# Mutating a nanobody against a phage tail assembly protein

The target was a phage tail assembly protein: MSQTQSDTFKLSYPFTTAAGTRVEQVELKRLTVKDLKQVRKISKDPADWDEPLIARSTGILPEDLDNMDLTDYMELQKRFQQVTGLGKSDENADAGAGAAGEVV

The starting nanobody, numbered sequentially rather than by an antibody scheme, was: QVQLQESGGGLVQAGGSLRLSCAASGNLSRVFFMGWYRQAPGKERELVAGIVLGVLTEYADSVKGRFTISRDNAKNTVYLQMNSLKPEDTAVYYCAVLRFSVSSGKLFKVYWGQGTQVTVSS

Computed backbone of the complex, before any changes:
């Protein structure tokens, strides 16, 4: 969980939010149980939780995340897992074994 | 792969109880969420109860106080104890596991059980 990971991510393709704010970099923060409860209120389907979780970690509204370059968004998803520590409690099992036939 | 095997559904009278079980097997590393959803005919699938990161329980408001989620880590099994059942609890109940994905641009990969019918007669 606590590793030498950046909690700030500079976008390759900055964009402007619906409110007119220019976004050039993103700070990711760790989530709390309260954040999870708020995400559930937005959608009951856990398959829909990925963007809301990222939105809460970054403070960027889901509709504004939709304007992010796809490459930046995919990098953001990877960094989200690193910075928040979610899903890291059993290291190496999935990344090493479950990734056979995919890029590891 | 995650495989989910559900059991414990059936017919019960209002006010009665049922206990659902979901046994998980396969690659269970990096599980974010394991729990239960339900879907009644003509309605959207909704969260019932689950365990986030193996430590935090979540409940839909409609079942809070009546349903209890629990886990047997040795068996990789979650249980849903459903008490004080009401006709509106009638639905197909699905076990679900969300694992963090390490590929293809998705944060989670979702695994679903086959569903088990719960019918609550008035």
């Amino acid at each position: 969980m606590s590793q030498t990971q950046s909690d700030t991510f500079k976008l390759s393709y900055p964009f402007t939010t619906a409110a007119g704010t220019r976004v050039e970099q993103v700070e990711l923060k760790r989530l709390t149980v309260k954040d999870l409860k708020q995400v559930r209120k937005i959608s009951k389907d856990p398959a829909d939780w990925d963007e809301p979780l990222i939105a809460r970690s970054t403070g960027i509204l889901p509709e504004d995340l939709d304007n992010m370059d796809l490459t930046d968004y995919m990098e953001l998803q990877k960094r989200f897992q690193q910075v928040t520590g979610l899903g890291k409690s059993d290291e190496n099992a999935d990344a090493g074994a479950g990734a056979a036939g995919e890029v590891v | 792969q995650v495989q989910l095997q559900e059991s414990g559904g059936g017919l019960v009278q209002a006010g009665g109880s049922l206990r659902l079980s979901c046994a998980a097997s396969g690659n269970l590393s990096r599980v974010f969420f394991m729990g239960w959803y339900r879907q009644a005919p003509g309605k959207e699938r909704e969260l019932v109860a689950g365990i986030v990161l193996g430590v935090l329980t979540e409940y839909a408001d409609s079942v809070k106080g009546r349903f209890t989620i629990s886990r047997d880590n040795a068996k990789n099994t979650v249980y849903l104890q459903m008490n004080s059942l009401k006709p509106e609890d009638t639905a197909v109940y699905y076990c679900a596991v969300l694992r963090f994905s390490v590929s293809s641009g998705k944060l989670f990969k979702v695994y679903w059980g086959q569903g088990t019918q719960v019918t609550v007669s008035s």

All structures and effects of mutations described here were inferred from computational predictions, and none was measured.

## Variant 1: E58→D + F108→H

E58→D + F108→H made the nanobody bind worse than the starting design in the prediction. Originally, E58 in CDR2 lay against target K37 and formed a salt bridge with target R40, while F108 in CDR3 rested on target W49, D50 and L53.

Aspartate keeps the charge but has a shorter reach, and histidine is smaller and more polar than phenylalanine. Either could have hurt, but the model could not place this variant reliably, so there were no new contacts to compare. Neither mutation was kept.

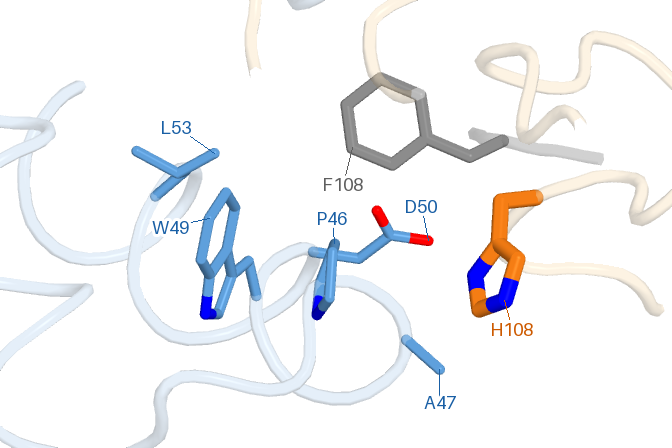
Binder F108→H near target W49, D50 and L53, with the old side chain in gray, the new one in orange and target residues in blue. The close-ups each come from a single predicted structure, whose polar contacts are dashed; a bond that most other predictions lack is treated as absent in the text.

## Variant 2: K106→Y + L107→I

Placed in the starting design, K106→Y + L107→I seemed unfavorable to predicted binding. In CDR3, K106 had only grazed target Q77, whereas L107 had nestled against target D50, F80 and Q81. Isoleucine branches closer to the backbone than leucine and may have fitted that site poorly. However, no dependable binding position emerged, and the tyrosine could equally have been responsible. The pair was dropped.

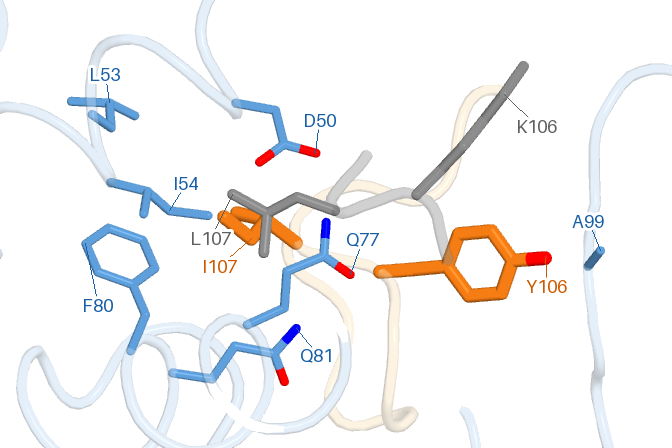
Binder K106→Y + L107→I, with target residues including D50, Q77, F80 and Q81.

## Variant 3: E58→L + V102→S

The model suggested that E58→L + V102→S greatly enhanced recognition of the target over the starting design. The nanobody shifted, and position 58 traded its salt bridge for packing against target R40, P46 and W49. In CDR3, V102 had made no consistent contact, and S102 only brushed target E102.

Proline, tryptophan and the aliphatic stem of arginine all offer nonpolar surface that suits leucine. That made L58 the likelier contributor, although it was never tested alone. Both mutations were carried forward.

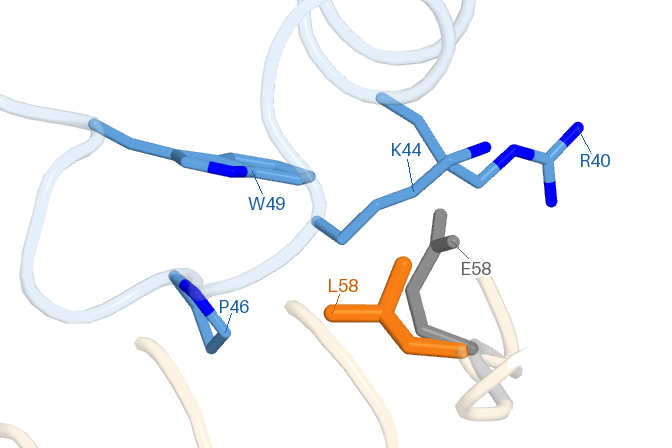
Binder E58→L beside target R40, K44, P46 and W49, with the old binder overlaid on the new pose.

## Variant 4: N27→Q + S102→R

Judged against the best design so far, the computed effect of N27→Q + S102→R was about neutral. N27 in CDR1 had been in marginal contact with target D94, as had binder S102 with target E102. Neither replacement found a steady partner, so the arginine gained no salt bridge from that nearby glutamate. Binder F108 also lost contact with target L53 at no evident cost. The mutations were not retained.

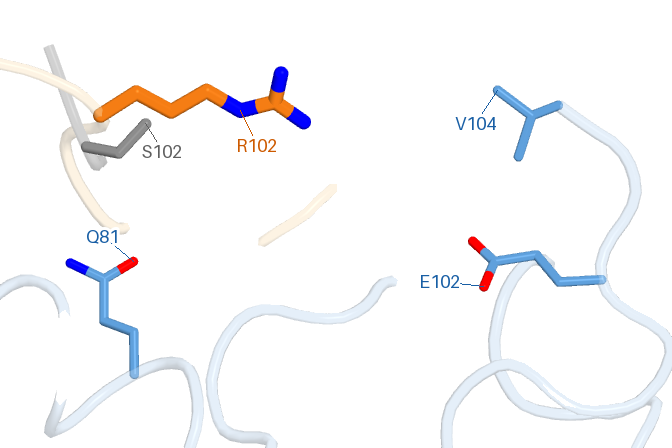
Binder S102→R with target Q81, E102 and V104.

## Variant 5: N27→Y

With N27→Y, the nanobody was predicted to bind much like the best design so far. The tyrosine lay against target E91, where asparagine had only skimmed target D94. An added contact thus brought no clear gain, perhaps because an acidic stretch offers a ring little nonpolar surface. N27 stayed.

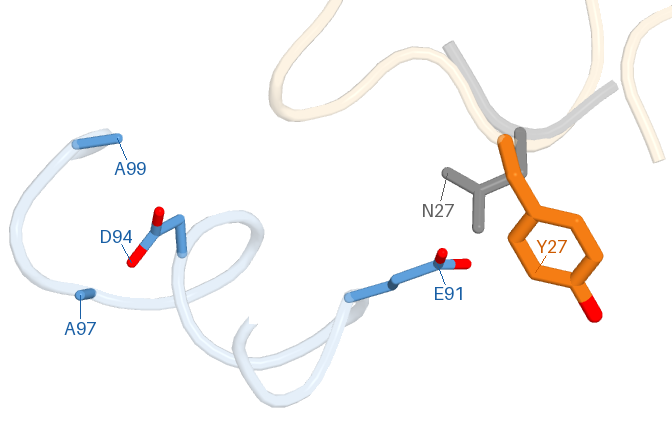
Binder N27→Y with target E91, D94, A97 and A99.

## Variant 6: S101→T + G105→V

Added to the best design so far, S101→T + G105→V appeared favorable to modelled binding. Binder T101 preserved the backbone hydrogen bond that serine had made to target Q81. Binder G105 had scarcely reached target M74 and Q77, but V105 packed against target L70 and made a backbone hydrogen bond to Q77. The pose moved, and binder F108 lost its contact with target L53.

Valine plausibly gave CDR3 a nonpolar foothold on this target helix, though the threonine may also have helped shape the loop. Both were carried forward.

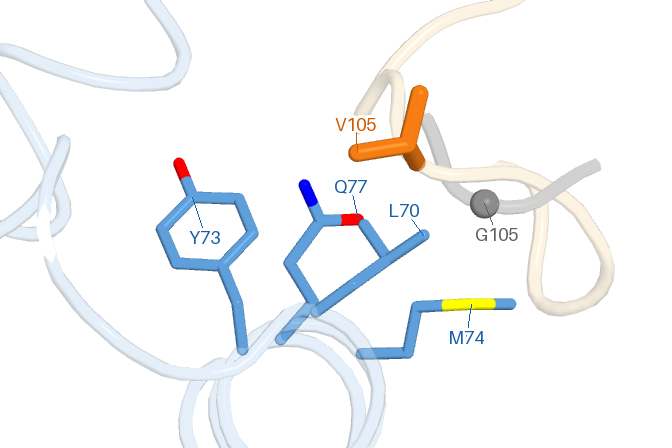
Binder G105→V beside target L70, Y73, M74 and Q77.

## Variant 7: F33→W

The model indicated that F33→W hindered recognition relative to the best design so far. Either ring at this CDR1 position contacted target P46, but with tryptophan the nanobody shifted. In CDR2, L56 came away from target K37 and R40, and T57 lost its backbone hydrogen bond to R40. The larger ring probably could be accommodated only at the expense of that neighboring loop, and F33 was retained.

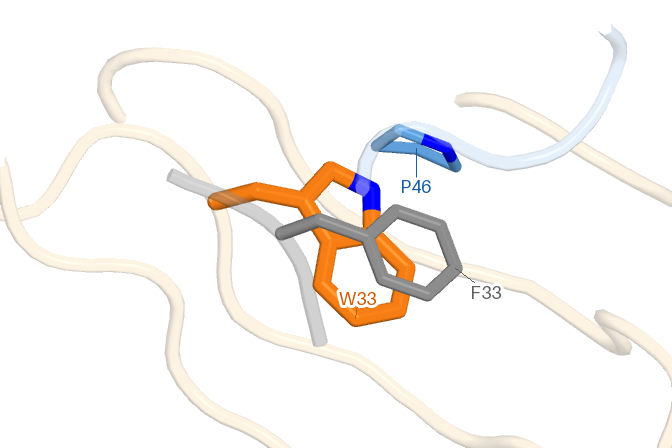
Binder F33→W next to target P46.

## Variant 8: T101→L

The predicted effect of T101→L, compared with the best design so far, was a reduction in binding. Leucine kept the backbone hydrogen bond to target Q81 and added packing against target E102, so the contacts did not explain the loss. A small polar residue such as serine or threonine may simply have suited this part of CDR3 better. T101 remained.

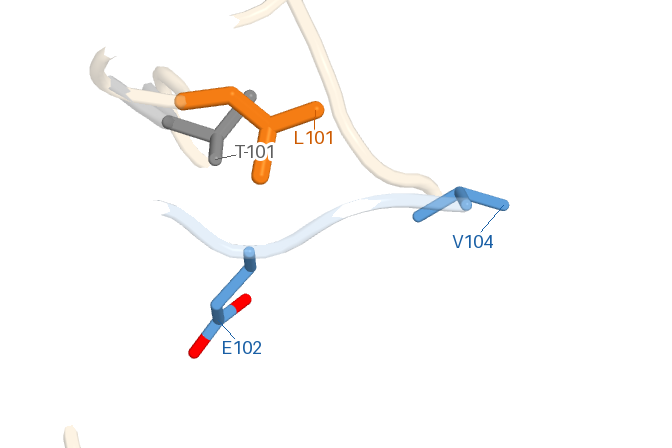
Binder T101→L with target E102 and V104.

## Variant 9: K106→S + K109→Y

K106→S + K109→Y made predicted binding worse than in the best design so far. By this stage binder K106 formed a salt bridge with target D50, and serine left only glancing contacts with target D50 and Q77. Binder position 109 had no stable partner before or after, while F108 lost its packing against target W49.

Removing the charge pair was the most direct explanation, but the two mutations were not separated. Both lysines were kept.

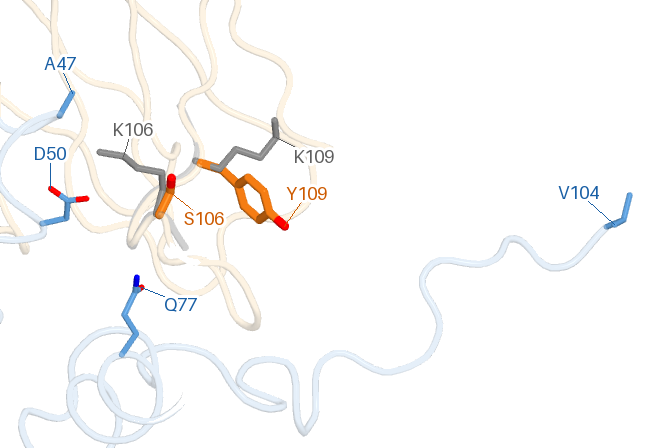
Binder K106→S + K109→Y with target A47, D50, Q77 and V104.

## Variant 10: F33→Y

In the best design so far, F33→Y seemed inconsequential for computed binding. Tyrosine sat against target P46 just as phenylalanine had. The site apparently had room for an added hydroxyl, though not for tryptophan's fused rings. With no clear gain, the mutation was left out.

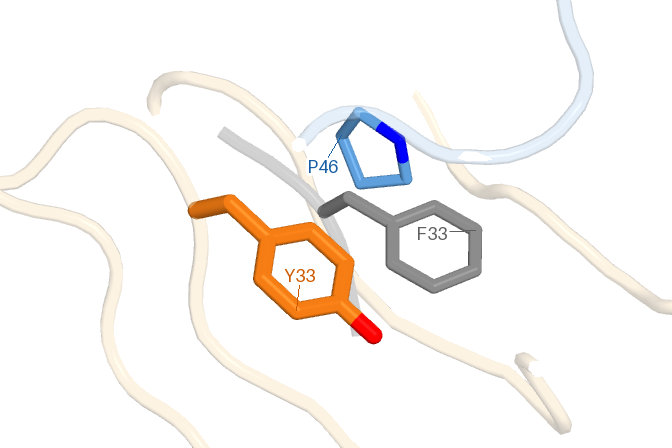
Binder F33→Y next to target P46.

## Variant 11: R99→D + F108→Y

According to the model, R99→D + F108→Y hindered recognition compared with the best design so far. Binder position 99 had no lasting target contact with either charge. Y108 hydrogen-bonded to the backbone of target P46, A47, W49 and D50 and packed against A47 and D50, but lost phenylalanine's packing against W49.

Elsewhere, binder S29 gained a backbone hydrogen bond to target S89 and binder K106 gained packing against D50, while binder T57 lost its bond to target R40. The added polar contacts evidently did not compensate, and both mutations were discarded.

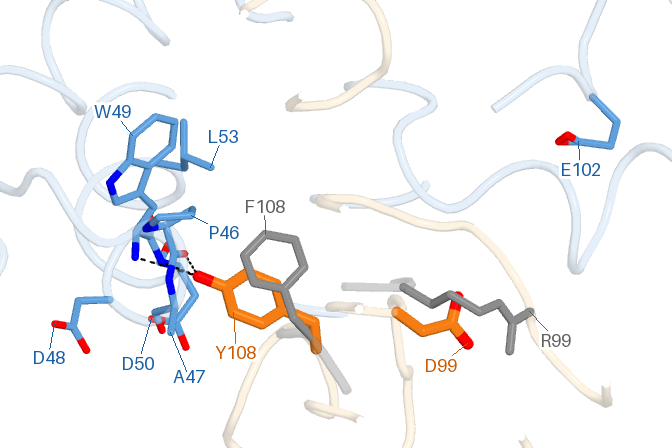
Binder R99→D + F108→Y with target residues including P46, A47, W49, D50 and E102.

## Variant 12: L53→F

Against the best design so far, the effect of binder L53→F was a drop in predicted binding. This CDR2 leucine had touched target L86, and phenylalanine reached target L36 as well. However, the pose shifted, binder L56 lost target K37 and R40, and binder T57 lost its backbone hydrogen bond to R40.

These were the same losses seen with F33→W, again suggesting that extra bulk displaced CDR2. The leucine stayed.

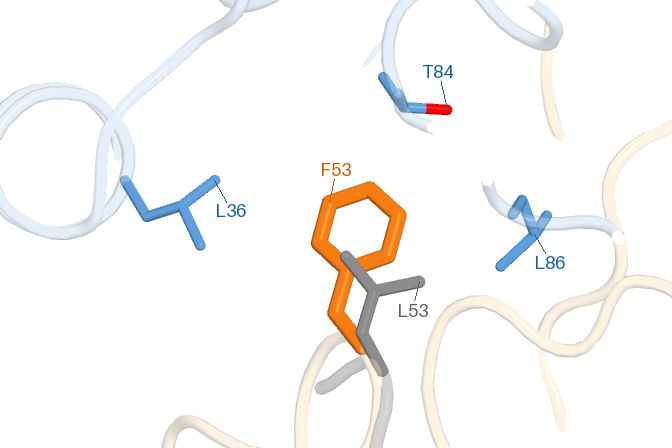
Binder L53→F near target L36, T84 and L86, with the old binder overlaid on the new pose.

## Variant 13: F108→Y

F108→Y alone made the nanobody a poorer predicted binder than the best design so far. Tyrosine again hydrogen-bonded to the backbone of target P46, A47, W49 and D50. It packed against P46, A47 and D50 but no longer against W49, and binder L56 lost contact with target R40.

This showed that the tyrosine was unfavorable even without R99→D. A hydroxyl must shed water to enter an interface, and its new bonds may not have repaid that cost and the lost aromatic packing. F108 was kept.

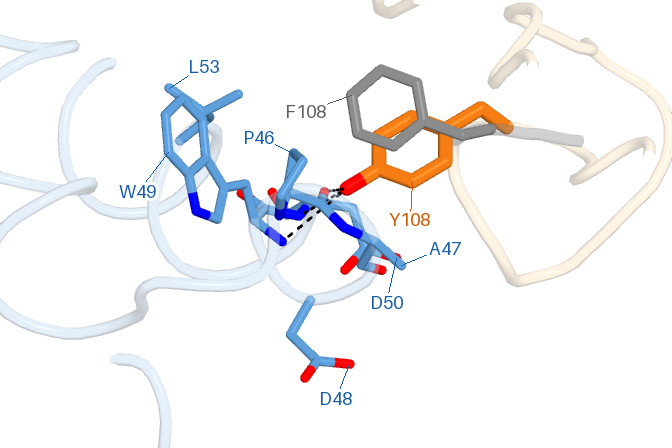
Binder F108→Y among target P46, A47, D48, W49, D50 and L53.

## Variant 14: S103→N

S103→N appeared to matter little for modelled binding when introduced into the best design so far. This CDR3 serine had no regular contact, and asparagine only brushed target M74. Swapping one small polar residue for another at the fringe of the interface presumably changed little, and S103 remained.

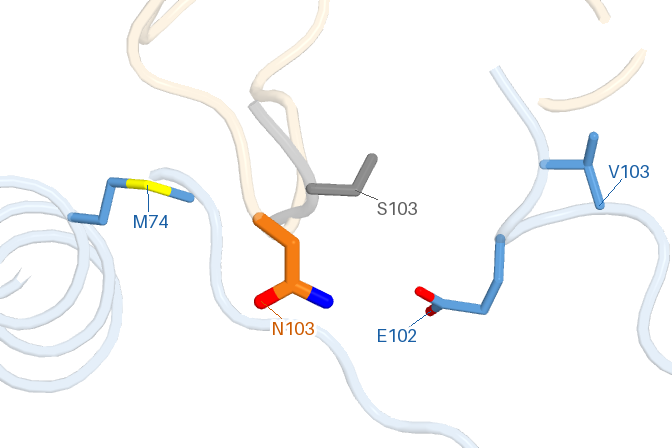
Binder S103→N with target M74, E102 and V103.

## Variant 15: F100→T

The model suggested that F100→T enhanced recognition over the best design so far. The CDR3 phenylalanine had lain across target Q81, L86 and G87. Threonine still packed against L86 and also hydrogen-bonded to its backbone, while binder F32 gained a contact with the same leucine.

Loops often leave backbone groups free to pair, which may be why a short hydroxyl-bearing side chain suited this spot. Removing the ring may also have let L86 settle against binder F32. The mutation was carried forward.

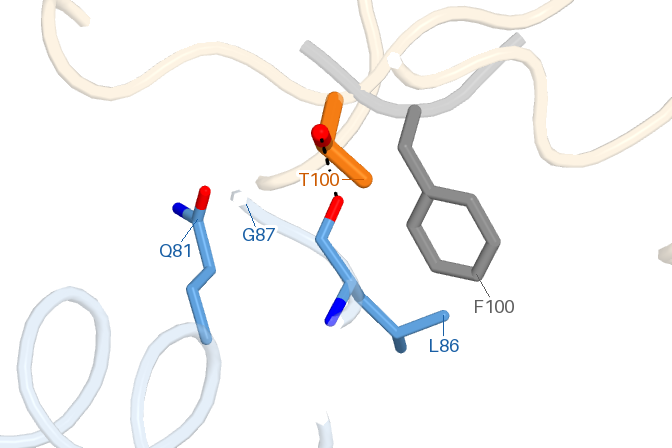
Binder F100→T beside target Q81, L86 and G87.

## Variant 16: L28→K + F32→L

The computed effect of L28→K + F32→L was weaker binding than in the best design so far. In CDR1, position 28 went from no steady contact to a faint one with target D90. F32 had spanned target W49, L53 and L86, whereas leucine contacted target P46 instead.

Binder R30 lost target G87 and K88. Binder T100 lost its bond to the L86 backbone while gaining packing and a hydrogen bond with target Q81, and binder L53 picked up target L36. Losing the ring from its hydrophobic patch probably outweighed these gains, though K28 could have contributed. Neither mutation was adopted.

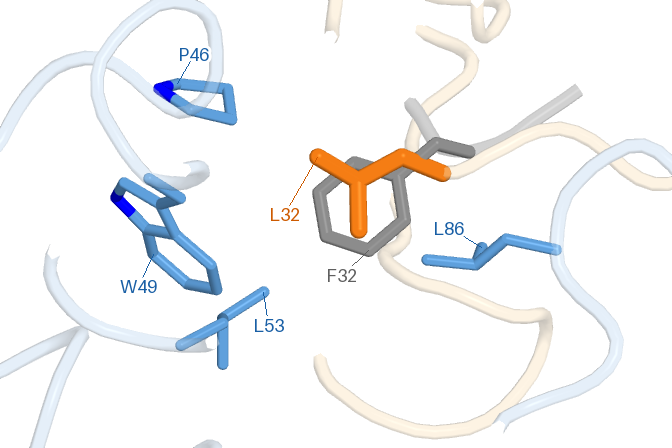
Binder F32→L with target P46, W49, L53 and L86.

## Variant 17: F32→Y

F32→Y was predicted to make the nanobody bind worse than the best design so far. Tyrosine kept target L86, packed against target P46 and hydrogen-bonded to the P46 backbone, but gave up target W49 and L53. Binder R30, L98 and V105 also lost contacts with target K88, P46 and M74, respectively.

As at binder position 108, a hydrogen bond seemed a poor trade for packing against W49. F32 stayed.

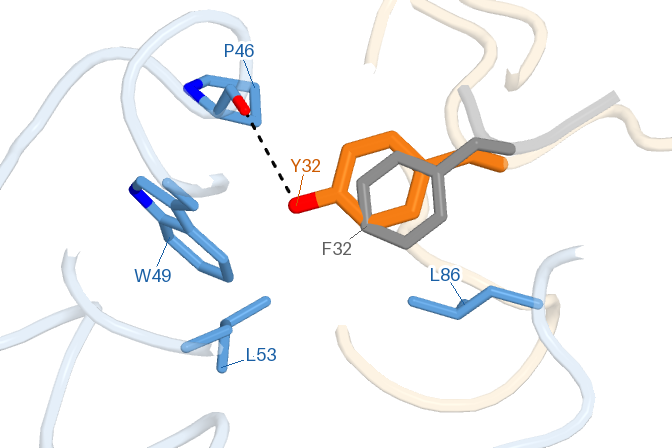
Binder F32→Y with target P46, W49, L53 and L86.

## Variant 18: S104→D + F108→Y

Placed in the best design so far, S104→D + F108→Y seemed strongly unfavorable to predicted binding. Binder S104 had lightly touched target M74 and Q77, and aspartate made a backbone hydrogen bond to Q77. Y108 bonded to the backbone of target P46, W49 and D50 and packed against P46, A47 and D50, once more losing the packing against W49.

The pose shifted, and although binder K106 gained packing against target D50, binder R30 lost target K88 and binder L56 lost target K37 and R40. The tyrosine likely accounted for part of the large drop, but the aspartate's share was unresolved. Both were rejected.

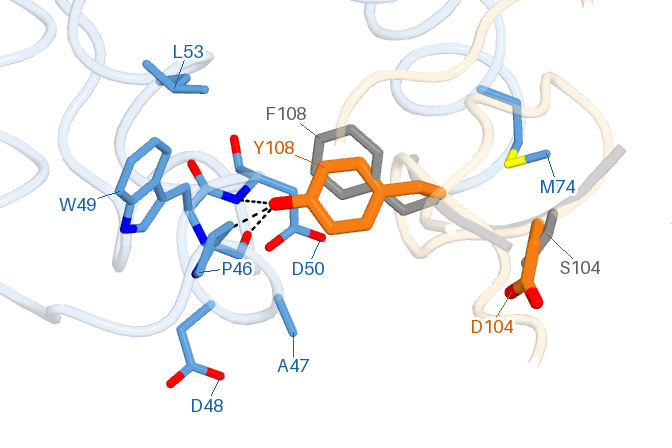
Binder S104→D + F108→Y with target residues including P46, W49, D50 and M74.

## The resulting design: E58→L + F100→T + S101→T + V102→S + G105→V

The best design overall combined the mutations of variants 3, 6 and 15. It was predicted to bind far better than the starting nanobody, and its interface was modelled with confidence.

Its sequence was: QVQLQESGGGLVQAGGSLRLSCAASGNLSRVFFMGWYRQAPGKERELVAGIVLGVLTLYADSVKGRFTISRDNAKNTVYLQMNSLKPEDTAVYYCAVLRTTSSSVKLFKVYWGQGTQVTVSS

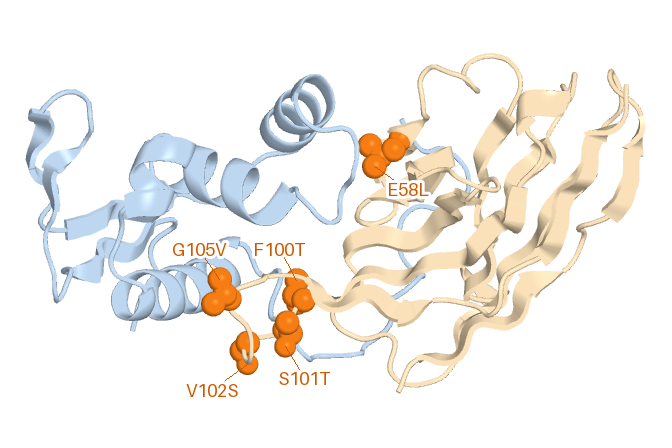
The whole final complex, with the target in pale blue, the binder in pale orange and side chains that differ from the start as orange spheres.

## What the predictions favored for this target

The predictions favored nonpolar coverage of target P46, W49 and L53. On the binder, that meant phenylalanine at 32 and 108, phenylalanine or tyrosine at 33, and leucine at 58, which arrived together with S102. Binder L56 and the T57 backbone held the target helix around R40, and losing those contacts repeatedly accompanied weaker predicted binding.

In CDR3, the preferred residue at 100 was threonine, bonded to the backbone of target L86. The favored loop also had T101 at target Q81, V105 against target Y73 and M74, K106 paired with target D50, and L107 against target F80, although the evidence for the last three came only from paired mutations. Binder positions 27 and 103 were indifferent to the substitutions tried.

The changes to avoid were extra bulk on the binder, as in F33→W or L53→F, leucine at 101, and tyrosine at 32 or 108. Added contacts did not reliably improve predicted binding, and hydrogen bonds gained at the expense of packing against target W49 consistently came with a loss.